Minibinder design against a Caudoviricetes head-to-tail stopper

The target is a head-to-tail stopper protein from Caudoviricetes, the tailed phages.

Target sequence: MPNFDPVTYPPALDNTSYRVVSAQSLSALDLSRIITFDVRLDSSPVHARLTGELREVAHDLRETTIWIGAHDRDDAGEKSEWRVDYTHEIAVWDER

Starting minibinder, 72 residues: MKYPRVTYYIWDKKLPPEKRTPENAIEIIKMRVPHKDFDIVLKVVEKILEDYPNSEPEILVDLIEKSDNENN

Structure prediction before any mutation:
């Protein structure tokens, strides 16, 4: 489980539970769920924790590509692409 | 239209992880960054490291913040 103290999750997820899964297990059943995962920004020593709505997922042999976006109403069509190792830990939030 | 909220926590490198709470941050920077402009985040990180060479910045990106709840 990723542990980025002190701010872990956005306030909109208060009172919401989550499950930690590996990236390779994400499927069509997870689309539209809110997910949280950590990345290291490119050649930077800085960690970033990303929380967004799962819009698309694609699996390769040892790599999973994740597309996340904001609320449909605010950015319909816009999404950011992230490639992670297939075993990367993803927090998948329960329904809102 | 709301853009993702990006929060930069500027921690002293010597601050242990368990003590990295907002009250112990050297500085907290908040900004809105469009999805297409994440290069701005990297430039802000470069600036932080120049201004605070003994720091370890941490970034939280929140794409799901509900703008309707902030309507005042």
């Amino acid at each position: 489980m990723p542990n980025f103290d002190p701010v872990t999750y956005p306030p909109a997820l208060d009172n919401t539970s989550y499950r930690v899964v590996s990236a390779q297990s994400l499927s069509a059943l997870d689309l539209s769920r809110i997910i949280t995962f950590d990345v290291r920004l490119d050649s930077s020593p800085v960690h970033a924790r990303l929380t967004g709505e799962l819009r698309e997922v694609a699996h390769d042999l040892r790599e999973t590509t994740i597309w996340i976006g904001a609320h449909d109403r605010d950015d319909a069509g816009e999404k950011s692409e992230w490639r992670v190792d297939y075993t990367h830990e993803i927090a998948v939030w329960d329904e809102r | 239209m709301k853009y993702p909220r990006v929060t930069y926590y500027i921690w002293d490198k010597k601050l242990p992880p368990e003590k990295r709470t907002p009250e112990n941050a050297i500085e907290i920077i908040k900004m809105r960054v469009p999805h297409k402009d994440f290069d701005i985040v990297l430039k802000v990180v470069e600036k932080i490291l120049e201004d605070y060479p003994n720091s370890e910045p941490e970034i939280l990106v929140d794409l799901i913040e509900k703008s309707d709840n902030e309507n005042n």

The site centres on the target strand from His47 to Thr51, with Tyr9, Leu41, Val46, Ile68 to Ala70 and Glu78 to Trp82 around it. The binder starts with its third strand paired to that strand and its helix resting alongside. All structures and binding outcomes here are computed, not measured.

1. Entry for the V61D variant. Predicted verdict: greatly impaired binder. In the third strand, Val61 forms backbone hydrogen bonds with target Arg49 and Thr51 and rests against Leu50. With aspartate, no reliable binding mode emerges, probably because burying a charge against leucine is costly.

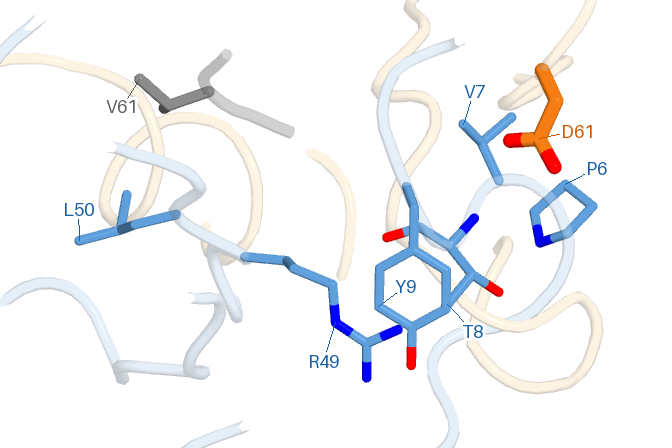
V61D overlaid on the earlier pose, with the old side chain gray, the new one orange and target residues, including Arg49 and Leu50, blue. Throughout, dashed lines are the polar contacts of just the one model drawn; the text counts only contacts that most of the models share.

2. The binder bearing R5H, H35N and L63A is predicted to fall far short of the start. Binder Leu63 lies against target Ile68 and Gly69, while binder His35 grazes the target and Arg5 makes no lasting contact. The variant cannot be placed with confidence, and no single mutation can be blamed.

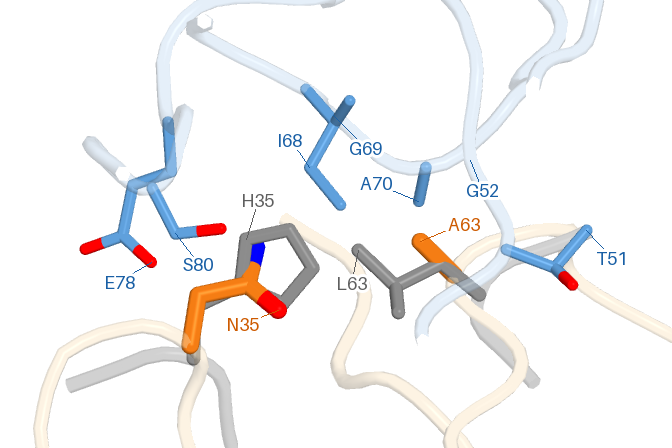
L63A and H35N near target Ile68, Gly69 and Glu78.

3. Once L60D is made, the binder is expected to grip about as tightly as the start, which is retained. Either side chain only brushes target Arg49. Neighbouring binder Glu58 gains a salt bridge to that arginine, without evident benefit.

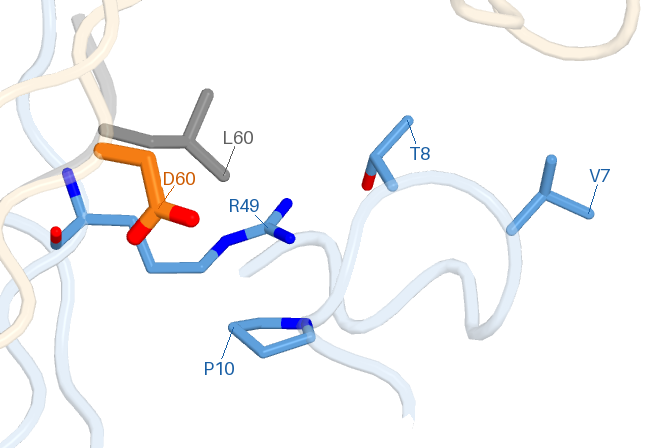
L60D near target Pro10 and Arg49.

4. Entry for R20F, P22F and L63F. Predicted verdict: much weaker binder. The binder's loop residues Arg20 and Pro22 have no stable contacts to lose. A rigid ring replacing Leu63 may crowd target Ile68 and Gly69, but there is no dependable complex in which to check.

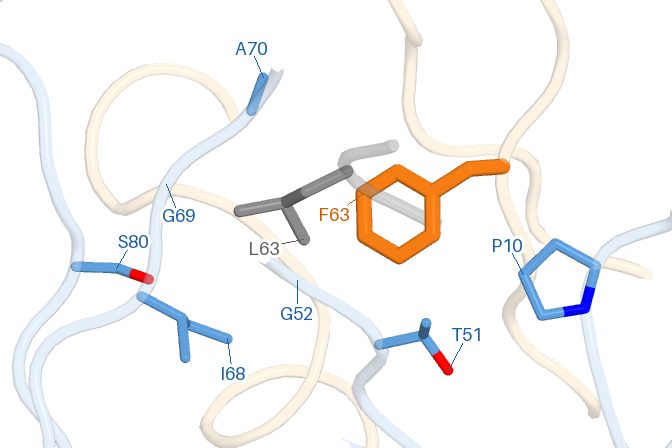
L63F overlaid on the earlier pose, near target Ile68 and Gly69.

5. The binder bearing P57F, L60P and I64G badly underperforms the start in prediction and finds no convincing placement. All three alter the pairing strand. Proline removes a backbone hydrogen-bond donor, and glycine removes the side chain touching target Ile34, Thr51 and Gly52, so the strand may lose both shape and packing.

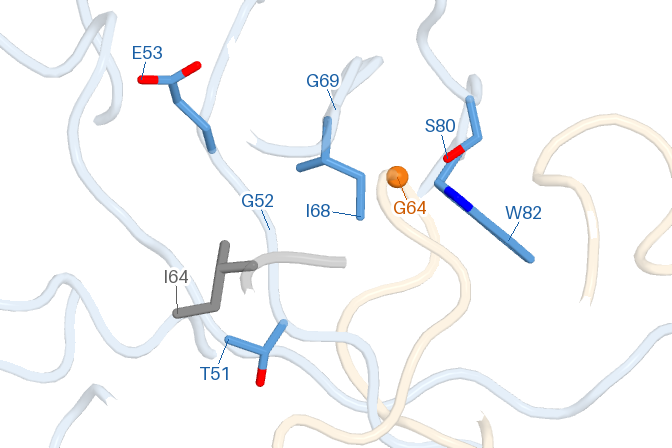
I64G overlaid on the earlier pose, near target Thr51 and Gly52.

6. Once K2S, E58R and L60D are made, the predicted grip tightens, and this becomes the best design so far. Binder Arg58 forms a salt bridge with target Asp38 and leans on His47, despite the like charge of target Arg49 nearby. Binder Ser2 meets target Asp74, and binder His35 gains a hydrogen bond to target Ser80. L60D alone is neutral, which points to the other mutations or the combination.

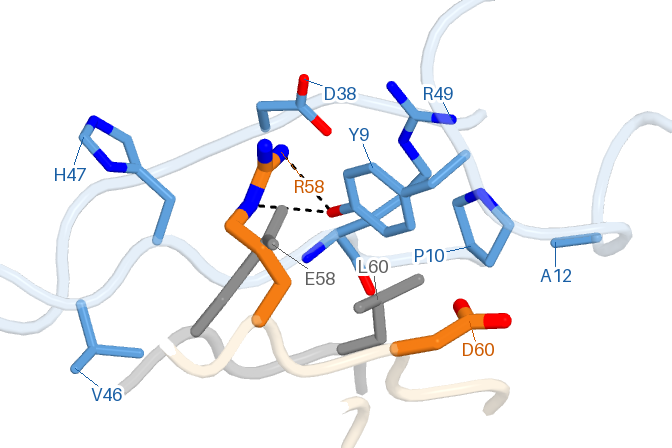
E58R and L60D near target Asp38, His47 and Arg49.

7. Entry for R58I. Predicted verdict: impaired binder. Isoleucine cannot pair with target Asp38 and only skims Val46 and His47, and the binder shifts. A short, branched hydrocarbon seems a poor substitute for a long cation here.

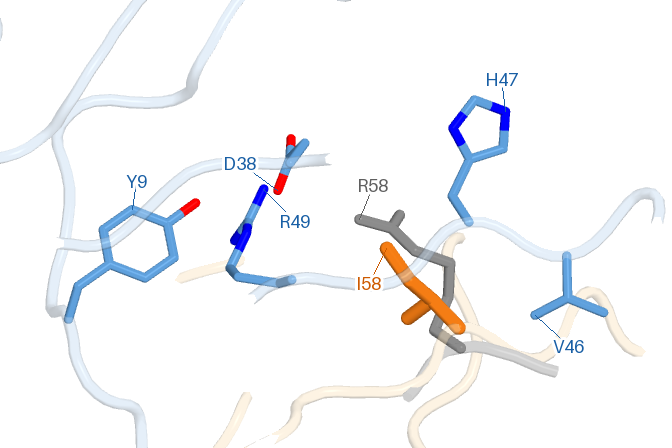
R58I near target Asp38, Val46 and His47.

8. The binder bearing R58K is predicted to perform like the best design so far, so arginine stays. Lysine loses the salt bridge to target Asp38, and binder His35 loses its bond to target Ser80. Read with step 7, this suggests that a long, positive side chain matters more than the specific bridge.

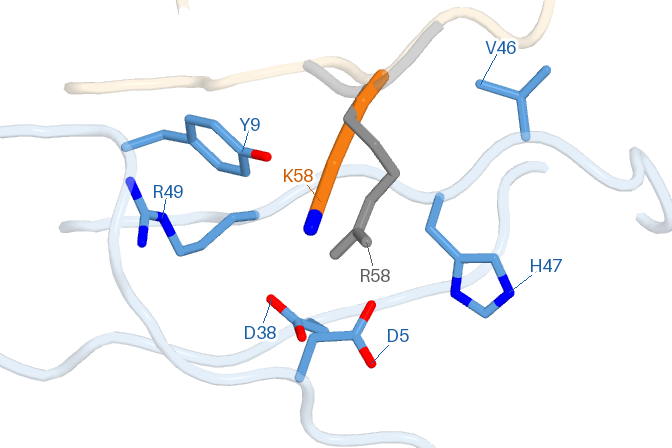
R58K near target Asp38 and His47.

9. Once Y9F and P57D are made, the expected grip is far looser, with no trustworthy pose. Binder Tyr9, which sits against target Tyr9 and Pro11, loses its hydroxyl. Binder Pro57, against target Val46, gives way to a charge. The latter looks chemically harsher, but the two are not separated.

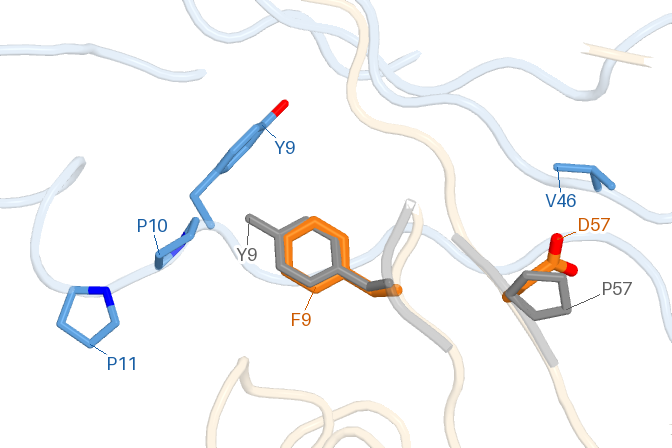
P57D and Y9F near target Tyr9, Pro11 and Val46.

10. Entry for H35L and L63A. Predicted verdict: improved binder, with both carried forward. Binder loop residue 35 gives up its hydrogen bond to target Ser80 but reaches Gly69 and Ala70. Binder Ala63 withdraws from target Ile68 and Gly69 while keeping its backbone bond to Thr51. The new leucine may fill space that alanine vacates, which could explain why L63A fares differently in step 2.

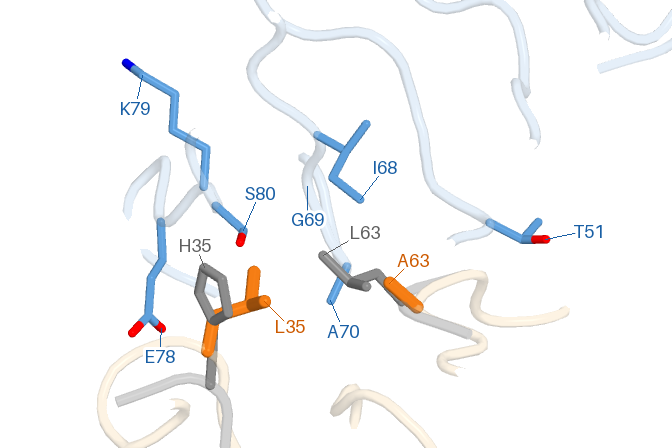
H35L and L63A near target Gly69, Ala70 and Ser80.

11. The binder bearing L49K, D62G and A63I is predicted to trail the best design so far by a wide margin, and its placement is uncertain. Lysine brings charge to a helix position facing target Val46, and glycine may loosen the strand beside target Thr51. Each mutation's share is unresolved.

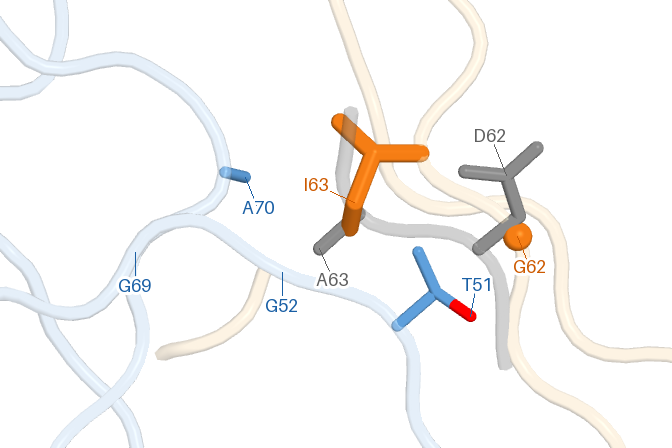
A63I and D62G overlaid on the earlier pose, near target Thr51 and Ala70.

12. Once R20I and R58Y are made, the modelled hold is much weaker, without a well-defined complex. Binder Arg20 only grazes target Tyr9, whereas binder Arg58 pairs with target Asp38. Losing that positive charge is a plausible cause, consistent with steps 7 and 8.

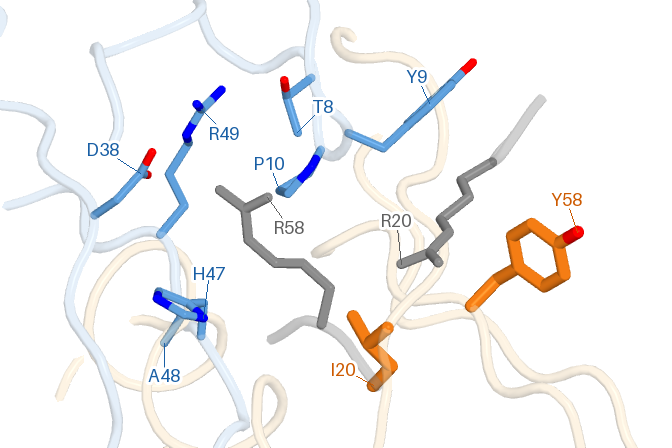
R58Y and R20I overlaid on the earlier pose, near target Tyr9 and Asp38.

13. Entry for S2V, V45N and D60W. Predicted verdict: severely impaired binder, with no reliable pose. Binder Ser2 and Asp60 make only glancing contacts, while Val45 in the helix covers target Val46. Polar asparagine may suit that patch poorly, though the bulky tryptophan could also interfere.

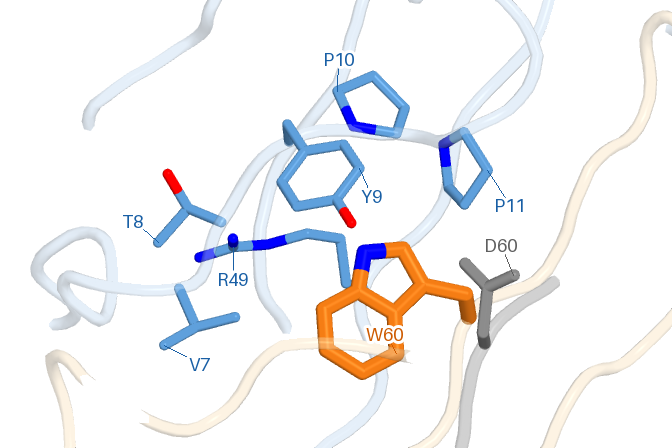
D60W near target Pro10 and Arg49.

14. The binder bearing P4F is predicted to outperform the best design so far, and replaces it. Proline in the first strand has no lasting contact, but phenylalanine reaches target Ser80. Binder Ser2 and Glu65 gain backbone hydrogen bonds to target Glu78 and Asp72 respectively, while some packing elsewhere lapses. The ring probably extends the interface, and removing proline may also help the strand.

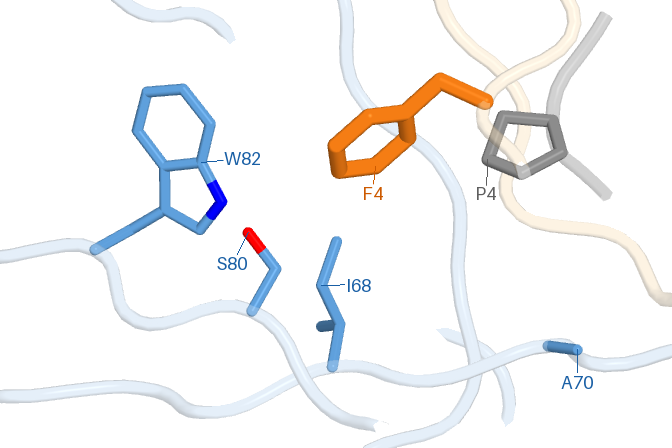
P4F near target Ser80 and Trp82.

15. Once L42E, N54D and A63I are made, the binder is expected to grip more tightly, and all three are kept. In the helix, Glu42 still touches target Leu41 and adds hydrogen bonds to Ser43 and the Asp42 and Ser43 backbone, despite the aspartate's like charge. Binder Ile63 trades the backbone bond to target Thr51 for packing across Ile68 to Ala70. Binder Phe4 now reaches target Trp82, while binder Asp54 stays off the interface. The new loop bonds and fuller packing may both contribute.

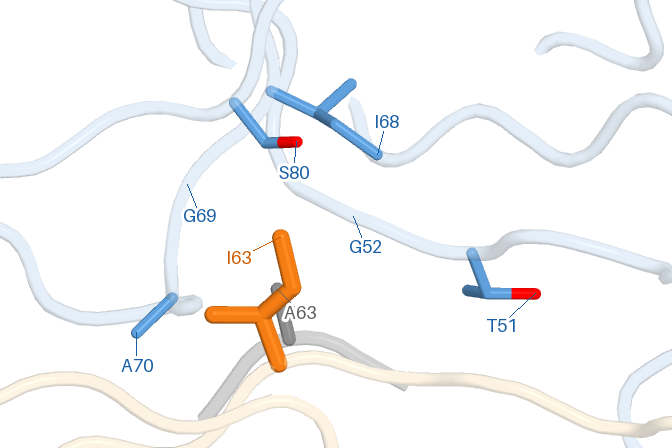
A63I near target Ile68, Gly69 and Ala70.

16. Entry for I59H. Predicted verdict: greatly impaired binder. Histidine still touches target Val46 and Ala48 and bonds to the His47 backbone, but isoleucine's strand pairing with target His47 and Arg49 is gone. The binder's helix also loses contacts along target Leu41 to Ser43. A polar ring apparently disturbs this nonpolar core.

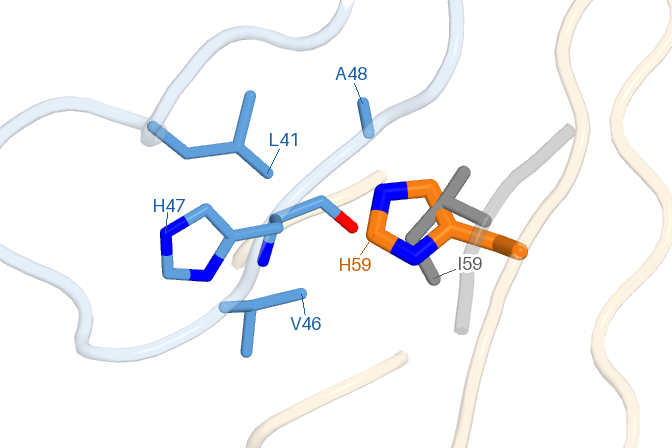
I59H near target Val46, His47 and Ala48.

17. The binder bearing K19E, E27P and V61L is predicted to underperform the best design so far. Binder positions 19 and 27 remain off the interface. Binder Leu61 keeps its backbone bonds but packs against target Ala48 instead of Leu50. Despite gains elsewhere, binder Phe4 leaves target Trp82 and binder Glu42 leaves target Leu41. Leucine may fit less well, or proline may distort the second strand.

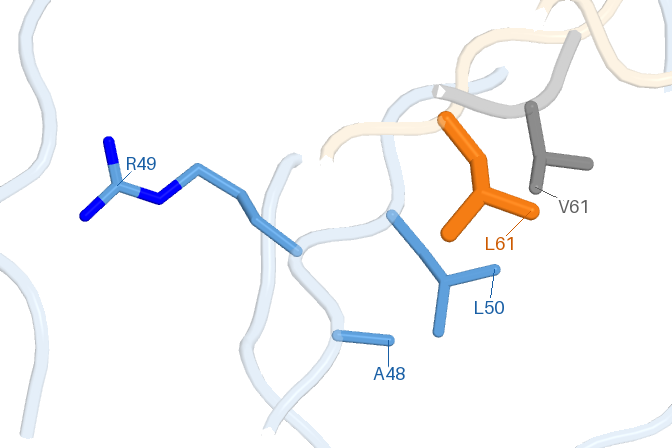
V61L near target Ala48, Arg49 and Leu50.

18. Once S2A, F4E and E42G are made, the predicted grip is far looser. Binder Ala2 keeps only the backbone bond to target Glu78. Binder Glu4 abandons target Ser80 and Trp82, and binder Gly42 releases the target's Leu41 to Ser43 loop. Stripping contacts from both regions probably explains the drop.

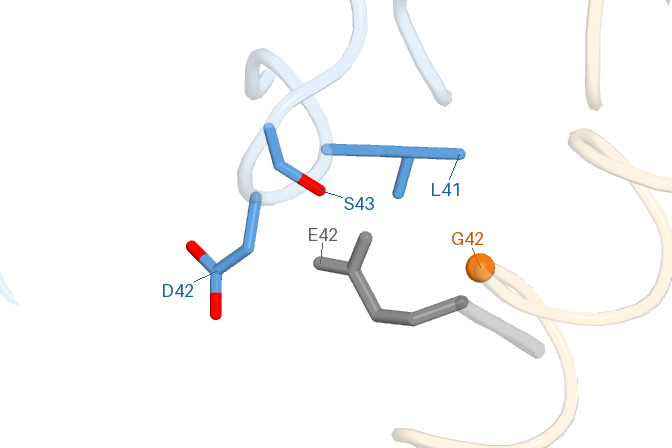
E42G near target Leu41, Asp42 and Ser43.

The best design overall comes from step 15 and carries K2S, P4F, H35L, L42E, N54D, E58R, D60 from L60D, and L63I. Its modelled interface is confident, and its predicted binding is far better than the start's.

Final sequence: MSYFRVTYYIWDKKLPPEKRTPENAIEIIKMRVPLKDFDIVEKVVEKILEDYPDSEPRIDVDIIEKSDNENN

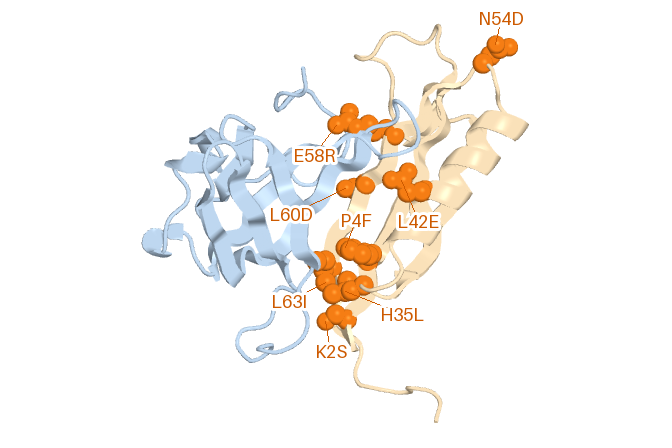
The final complex, with the target pale blue, the binder pale orange and side chains that differ from the start as orange spheres.

The predictions favor a binder strand paired with target His47 to Thr51, carrying nonpolar, beta-branched side chains: Ile59 against target Val46 and Ala48, and Val61 against target Leu50. They prefer arginine or lysine at binder position 58, near target Asp38, and phenylalanine at position 4, by target Ser80 and Trp82.

On the less direct evidence of combined mutations, they also favor nonpolar binder residues at 45, 49 and 57 around target Val46, Ile63 over target Ile68 to Ala70, Ser2 and Leu35 by target Glu78, and Glu42 accepting hydrogen bonds from the target's Ser43 loop. They argue against polar or charged groups in the nonpolar core, new glycines or prolines in the pairing strand, and loss of the positive charge at binder position 58.